Client: The target is the molybdopterin synthase sulfur carrier subunit from leotiomyceta.

Target sequence: MTPKPPAGHFNILYFASAGSYTSKNVEAFPAPLPLRKLFAMLEERYNGIRKSVLDHSLVTINLNYVDVPADNAEAGPDEVMIQEGDEVAIIPPVSSG

Starting antibody Fv, with each chain numbered sequentially: VH: EVQLVQSGAEVKKPGASVKVSCKASGYTGGDLDSHWVRQAPGQGLEWIGGIFLVFDTPYYRRKFQGRVTMTADTSTSTVYMELSSLRSEDTAVYYCARSLFYDKRSPLSFTYWGQGTLVTVSS VL: DVQVTQSPSSLSASVGDRVTITCRSSQSIKYGGVRIDLSWYLHKPGKAPQLLIYDVSYRASGVPDRFSGSGSGTDFTLTISSLQPEDFATYYCLQATNNSNTFGQGTKVEIK

The predicted pose of the binder on its target:
Amino acid sequence: MTPKPPAGHFNILYFASAGSYTSKNVEAFPAPLPLRKLFAMLEERYNGIRKSVLDHSLVTINLNYVDVPADNAEAGPDEVMIQEGDEVAIIPPVSSG
Amino acid sequence: EVQLVQSGAEVKKPGASVKVSCKASGYTGGDLDSHWVRQAPGQGLEWIGGIFLVFDTPYYRRKFQGRVTMTADTSTSTVYMELSSLRSEDTAVYYCARSLFYDKRSPLSFTYWGQGTLVTVSS
Amino acid sequence: DVQVTQSPSSLSASVGDRVTITCRSSQSIKYGGVRIDLSWYLHKPGKAPQLLIYDVSYRASGVPDRFSGSGSGTDFTLTISSLQPEDFATYYCLQATNNSNTFGQGTKVEIK
């Protein structure tokens, strides 16, 4: 179910409320992108998405969970980079009542 | 108060298959992964594989690749493990476990466990 | 595959003793960008395993304060600060990603 991104791009898959907020299941973005910048980039494109969706979401890169740096984090020497061809997923919590 | 309830004990002959079910009830809090772990007599815990429920994607320890199939039915909150070509060394208690998304640190831990299913393989 | 080795394999201790169990992985949990966890489980005969500690040092709900976890890199420790009669069990560490999981071989704790 994972379409290939265009050359030089990676894909973001939006689940649950992320899909509702963006009105998309998948979207391509230029690679590379530092993981620490992911939430800011999405906020610029989708006003309000950080507070409404991203701050509570798990993130995967290629089906592996990754830790997205907190708002006040700075770049470290081992900074994670999202690369061309990567698949990023935004997985918000699902209300269970 | 999440409960994982597994199907009952099975006795099988070598070469047969077994399918064990694991149904979740109560508040689950956003299931992420389901896992299967076994313990053979006198041995420790051994992870067999799991299924990433969000992607409906199974993944198996290499040792079991080709003999195990894991599936999920989200409408009934039930996961299944089928192990084929059974051998006597497959005799074990089989547990299901679930990882839950209750904080960002929890997704890789096995938070809730089923009661176990004894599978006995004997001729 | 990642190898995970616990030490000791078994131990005997008295009620009130401080008990330390170690877990050593063949690979660091700070490997690449992939999130890797270390968690601890208690297992008694005839019962399902029970989560004690997740993400190295976080106590699961309902787990008494006497249980603590620590460590980094390849070396991790479960500590029981004052052993109680109900703590006799086999303890397992787990090194996990969402698609690759390895239990240690277990440490049996017997109460004298």

Consultant: Every structure and outcome here is a computed prediction, untested by experiment.

Client: How does a mutant with heavy V54I, light V34I and light N98S fare?

Consultant: It is a better predicted binder and becomes the incumbent, the design that further mutations build on. Heavy Val54 lies against target Phe15, whereas the larger Ile54 meets target Ile91, which heavy Phe55 now reaches too. Light Ser98 hydrogen-bonds to the target backbone at Tyr65, where Asn98 uses Leu63, and light Ile34 stays against target Asn64. Fuller coverage of the target's hydrophobic strands may help, but the three mutations share the credit.

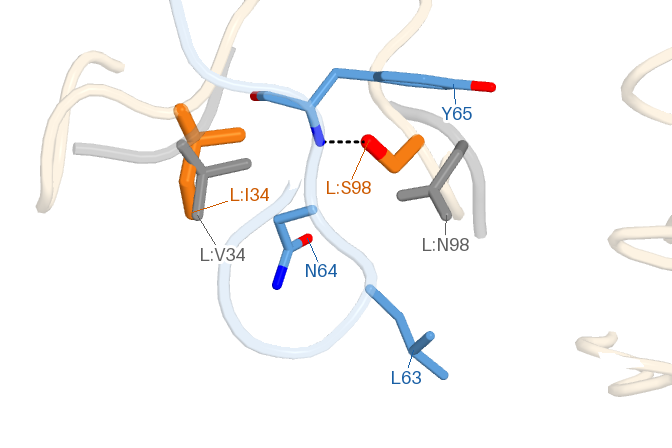
Light N98S and V34I beside target Leu63, Asn64 and Tyr65, with old side chains gray, new ones orange and target residues blue. These views use one predicted model apiece and draw its polar contacts as dashes; the text counts only contacts that most of the models share.

Client: What about heavy G29R with heavy D33P?

Consultant: That is a predicted loss, so the incumbent stays. Heavy Arg29 only skims the target from Ile91 to Val94, and heavy Pro33, like the aspartate, hardly reaches target Tyr65. Meanwhile heavy Leu32 loses target Leu58, and heavy Phe101 loses target Ser57. Removing a flexible glycine and adding a rigid proline may reshape CDR-H1 unfavorably.

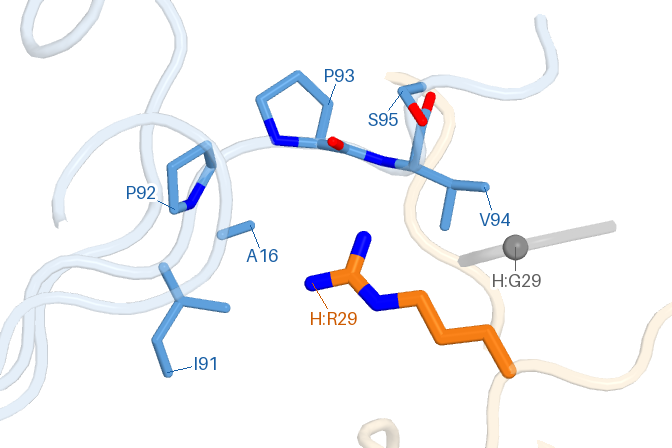
Heavy G29R near target Ile91 to Ser95, with the old binder laid onto the new pose.

Client: And heavy Y27W with light N99T?

Consultant: Predicted binding is about the same, and neither is kept. Heavy Tyr27 grazes the target's terminal Ser96 and Gly97, while tryptophan finds no lasting contact. Light residue 99 brushes target Asn64 in either form. Both sit at the rim, where there seems little to lose.

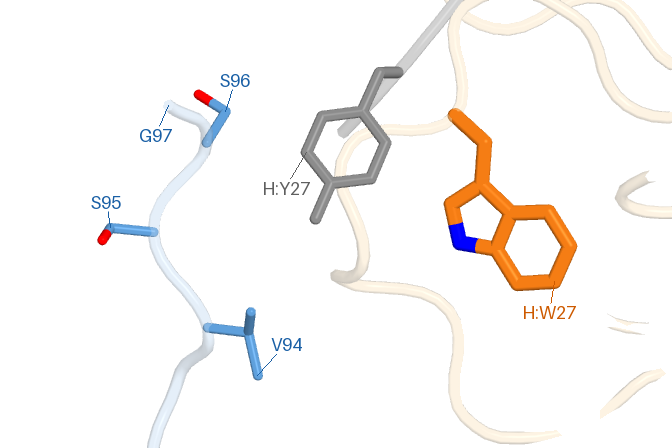
Heavy Y27W with target Val94 to Gly97.

Client: What happens with heavy G29F, heavy F52M and light I34V?

Consultant: The prediction is essentially level, and the incumbent stands. Heavy Phe29 only flanks target Val94 and Ser96, despite its size. Heavy Met52 covers target Leu63 and Tyr65 as phenylalanine does, suggesting that a flexible hydrophobic chain can stand in for the ring. Light Val34 retains target Asn64.

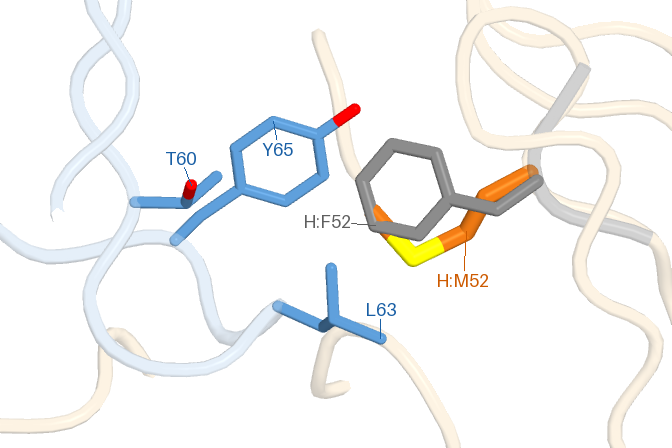
Heavy F52M beside target Thr60, Leu63 and Tyr65.

Client: How about heavy K104N and heavy P107M?

Consultant: They bring a large predicted loss and are discarded. Heavy Lys104, in CDR-H3, hydrogen-bonds to the backbone of target Asp55 and leans on His56, both in a helix. The shorter asparagine gives up these contacts, plausibly for lack of reach. Heavy Met107 keeps proline's partners, target Leu58 and Tyr65, though removing proline could also loosen the loop.

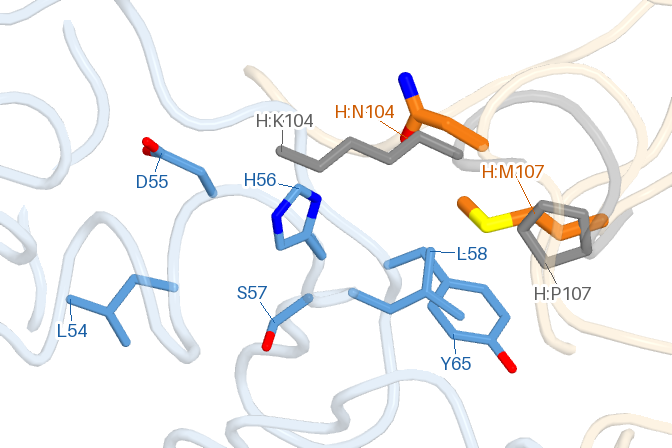
Heavy P107M and K104N with target Asp55, His56, Leu58 and Tyr65.

Client: What of heavy F55I, heavy K104S and light I34L?

Consultant: This mutant is a far poorer predicted binder and is dropped. Heavy Phe55, in CDR-H2, spans target Phe15, Leu63, Ala89 and Ile91, but isoleucine reaches only Phe15 and Leu63. Heavy Ser104 loses the hold on the target helix, and light Leu34 sits more loosely by target Asn64. With several sites weakened together, the blame cannot be divided.

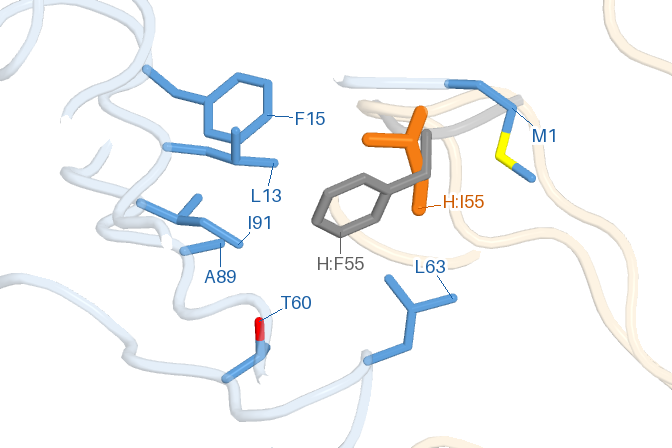
Heavy F55I among target Phe15, Leu63, Ala89 and Ile91.

Client: Where do heavy G29D and heavy L108T lead?

Consultant: To a predicted loss, leaving the incumbent in place. Heavy Asp29 remains at the fringe of target Val94, and heavy Thr108 still meets target Tyr65, so the contacts do not explain the result. Threonine does offer an aromatic ring less nonpolar surface than leucine, which might matter.

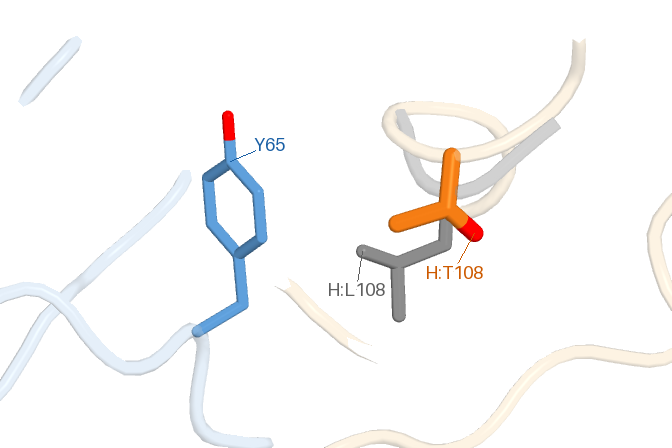
Heavy L108T beside target Tyr65.

Client: And heavy Y27N together with heavy L32Y?

Consultant: That makes a poorer predicted binder, which is set aside. Heavy Leu32 rests against target Leu58. Tyrosine instead lies along target Ile91 and Val94 and hydrogen-bonds to the backbone of Pro92 and Val94. Heavy Asn27 stays peripheral, and heavy Phe101 loses target Ser57. The new hydrogen bonds may not repay the lost hydrophobic fit, since polar groups must shed water to form them.

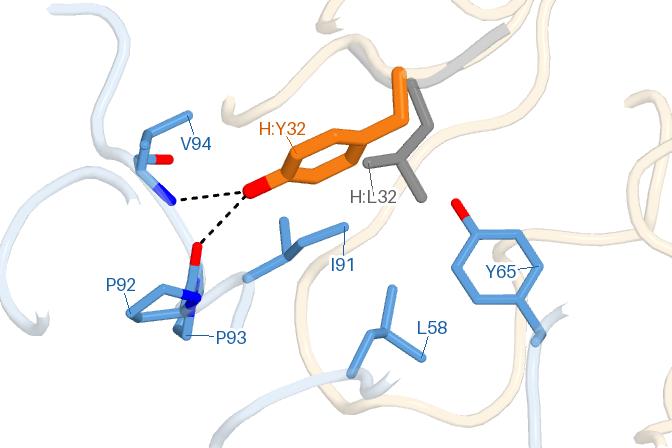
Heavy L32Y with target Leu58, Ile91, Pro92 and Val94.

Client: What do heavy I54M and heavy F55Q do?

Consultant: The predicted loss is large, and neither carries forward. Heavy Met54 touches target Phe15 in place of Ile91. Heavy Gln55 retains target Leu63 but lets go of Phe15, Ala89 and Ile91. A polar amide is probably a poor substitute for a broad ring on this oily surface.

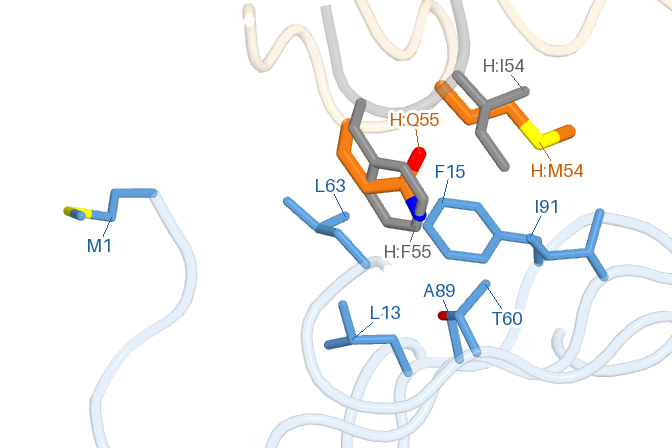
Heavy F55Q and I54M facing target Phe15, Leu63, Ala89 and Ile91.

Client: How does heavy K104Y with light S98N compare?

Consultant: It is a poorer predicted binder, so the incumbent holds. Heavy Tyr104 lies against target His56 and Leu58 but lacks lysine's bond to the Asp55 backbone. Light Asn98 moves its hydrogen bond back from target Tyr65 to Leu63, and heavy Phe55 loses target Ile91. Either mutation could be responsible.

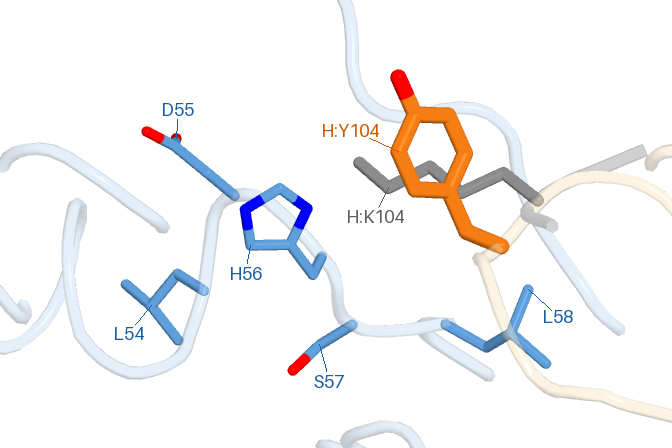
Heavy K104Y alongside target Leu54 to Leu58.

Client: What about heavy G29L and heavy G30N?

Consultant: They give a predicted gain, and this mutant becomes the incumbent. The two glycines offer the target almost nothing. Now heavy Leu29 and Asn30 both settle against target Val94, and Asn30 hydrogen-bonds to its backbone. Heavy Ile54 also picks up target Phe15. The pair appears to suit the target's tail by matching both its nonpolar side chain and its polar backbone.

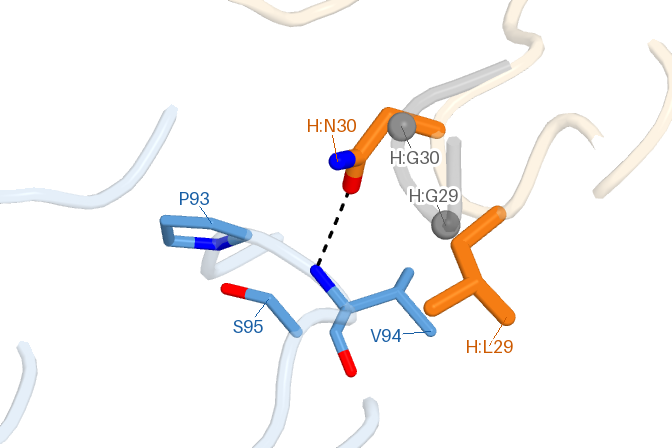
Heavy G29L and G30N beside target Pro93, Val94 and Ser95.

Client: And heavy I54V with heavy K104R?

Consultant: A predicted loss, and both are left behind. The smaller heavy Val54 keeps target Phe15 but no longer reaches Ile91. Heavy Arg104 preserves the bond to the backbone of target Asp55. The missing hydrophobic contact is the visible difference, although arginine's bulkier tip may carry its own cost.

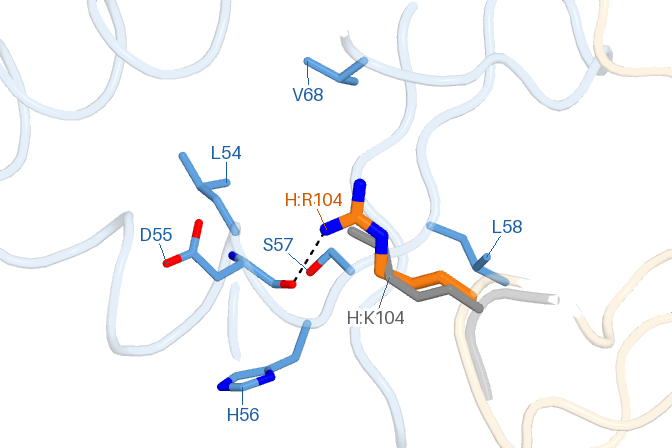
Heavy K104R near target Asp55, His56 and Leu58.

Client: How do heavy F55H and light R35Y turn out?

Consultant: The mutant is a much poorer predicted binder and is not kept. Heavy His55 retains target Leu63 and hydrogen-bonds to Glu87, but leaves Phe15, Ala89 and Ile91. Light Tyr35 keeps the backbone pairing with target Tyr65 while forfeiting arginine's salt bridge to Asp67. Both the lost hydrophobic cover and the lost charge pair may contribute.

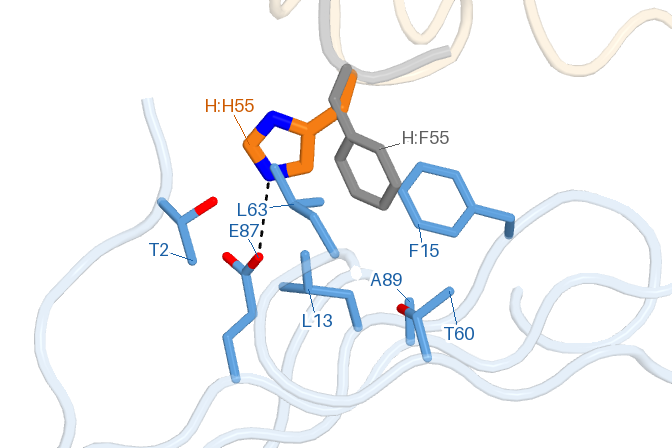
Heavy F55H with target Phe15, Leu63, Glu87 and Ala89.

Client: What comes of heavy L100V, light R35K and light N99T?

Consultant: There is no clear predicted change, so the incumbent remains. Light Lys35 reproduces arginine's backbone bond with target Tyr65 and its salt bridge to Asp67, as a like-charged residue can. Heavy residue 100 has no stable target contact either way, and light residue 99 stays at the edge of target Asn64.

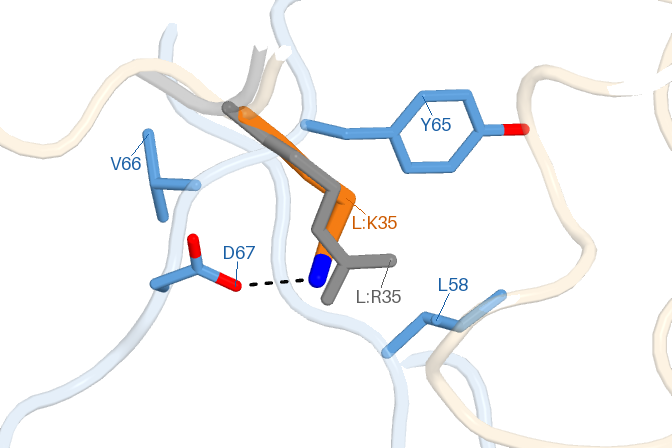
Light R35K beside target Tyr65, Val66 and Asp67.

Client: Suppose heavy L32Y is combined with heavy K104N?

Consultant: The result is a large predicted loss, and the pair is rejected. Neither new side chain holds on to the target, so heavy Leu32's contact with target Leu58 and heavy Lys104's bond to target Asp55 go unreplaced. Heavy Asn30 also loses its bond to target Val94. Both mutations appear in earlier losses, which suggests that leucine and lysine fit better, though neither is tested alone.

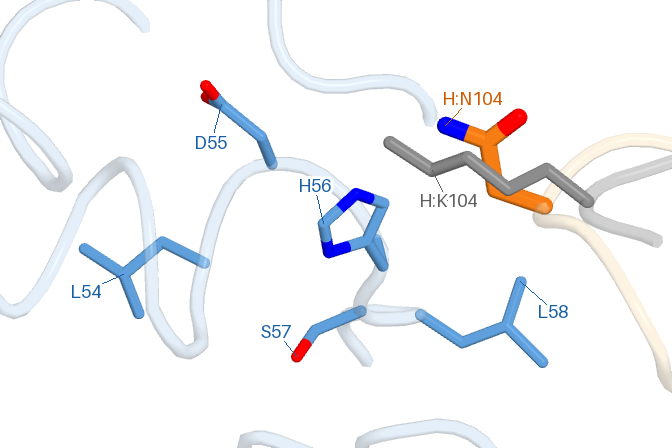
Heavy K104N with target Leu54 to Leu58.

Client: What about heavy D33T and heavy F52M?

Consultant: This is a better predicted binder and takes over as the incumbent. Heavy Asp33 grazes target Tyr65, whereas threonine makes no persistent contact. Heavy Met52 keeps target Leu63 and Tyr65 but drops Thr60. Light Ser98 gains a bond to the backbone of target Leu63 and loses contact with Asn64. These shifts do not clearly explain the gain. Removing a charge near a hydrophobic surface might help, but the earlier, level mutant with heavy F52M differs too much to isolate heavy D33T.

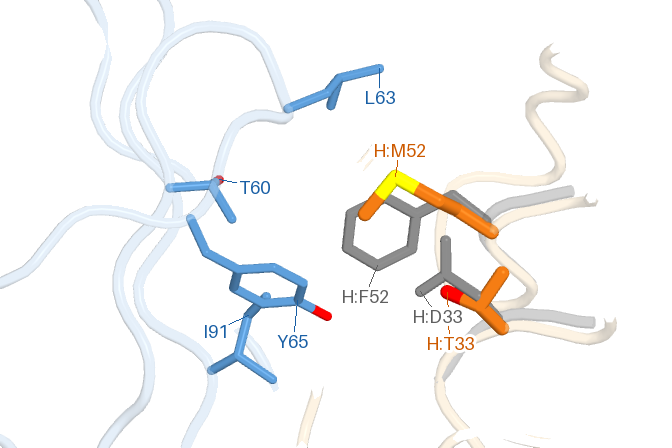
Heavy F52M and D33T near target Thr60, Leu63, Tyr65 and Ile91.

Client: And light R35N with light N99S?

Consultant: Predicted binding hardly moves, and neither is adopted. Light Asn35 keeps the backbone pairing with target Tyr65 and replaces the salt bridge to Asp67 with a hydrogen bond. Light Ser99 loses the bond that Asn99 makes to target Asn64 in this incumbent. A neutral polar partner for target Asp67 therefore seems adequate here.

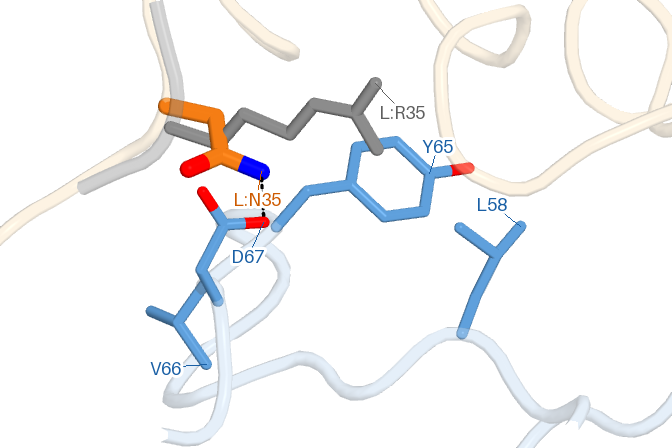
Light R35N beside target Tyr65, Val66 and Asp67.

Client: Which design is best overall?

Consultant: The current incumbent, a far better predicted binder than the start, with a confidently modelled interface. It carries heavy G29L, G30N, D33T, F52M and V54I, plus light V34I and N98S.

Its sequence: VH: EVQLVQSGAEVKKPGASVKVSCKASGYTLNDLTSHWVRQAPGQGLEWIGGIMLIFDTPYYRRKFQGRVTMTADTSTSTVYMELSSLRSEDTAVYYCARSLFYDKRSPLSFTYWGQGTLVTVSS VL: DVQVTQSPSSLSASVGDRVTITCRSSQSIKYGGIRIDLSWYLHKPGKAPQLLIYDVSYRASGVPDRFSGSGSGTDFTLTISSLQPEDFATYYCLQATSNSNTFGQGTKVEIK

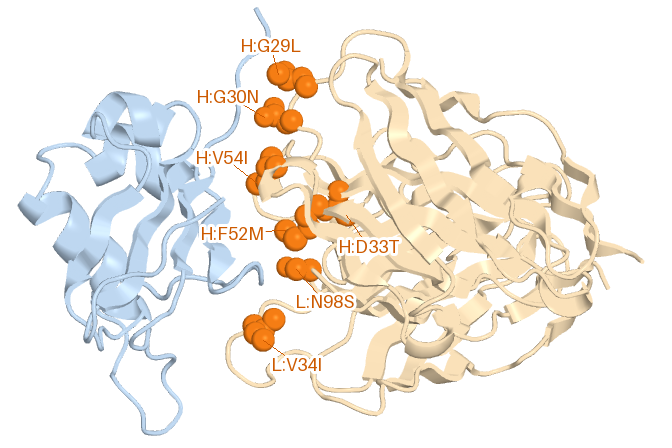
The whole final complex, with the target pale blue, the binder pale orange and side chains that differ from the start as orange spheres.

Client: So what does this target want from a binder?

Consultant: The mutations come in groups, so lessons about single positions are inferences. The predictions favor a hydrophobic center, with heavy Phe55 over target Phe15, Leu63, Ala89 and Ile91, heavy Ile54 beside it, and methionine or phenylalanine at heavy 52 against target Leu63 and Tyr65. Heavy Leu32, Phe101, Pro107 and Leu108 extend that cover across target Leu58, Tyr65, Pro92 and Pro93.

Around it, they favor hydrogen bonds to the target backbone: the long heavy Lys104 to Asp55, the small light Ser98 to Leu63 and Tyr65, and heavy Asn30 to Val94, with nonpolar heavy Leu29 alongside. Light 35 pairs its backbone with target Tyr65 and accepts arginine, lysine or asparagine, each able to engage target Asp67.

They argue against smaller or more polar residues at heavy 55, tyrosine at heavy 32 and replacing heavy Lys104, especially with a short side chain. Every large predicted loss includes a change at heavy 55 or 104, so those are the first positions to preserve.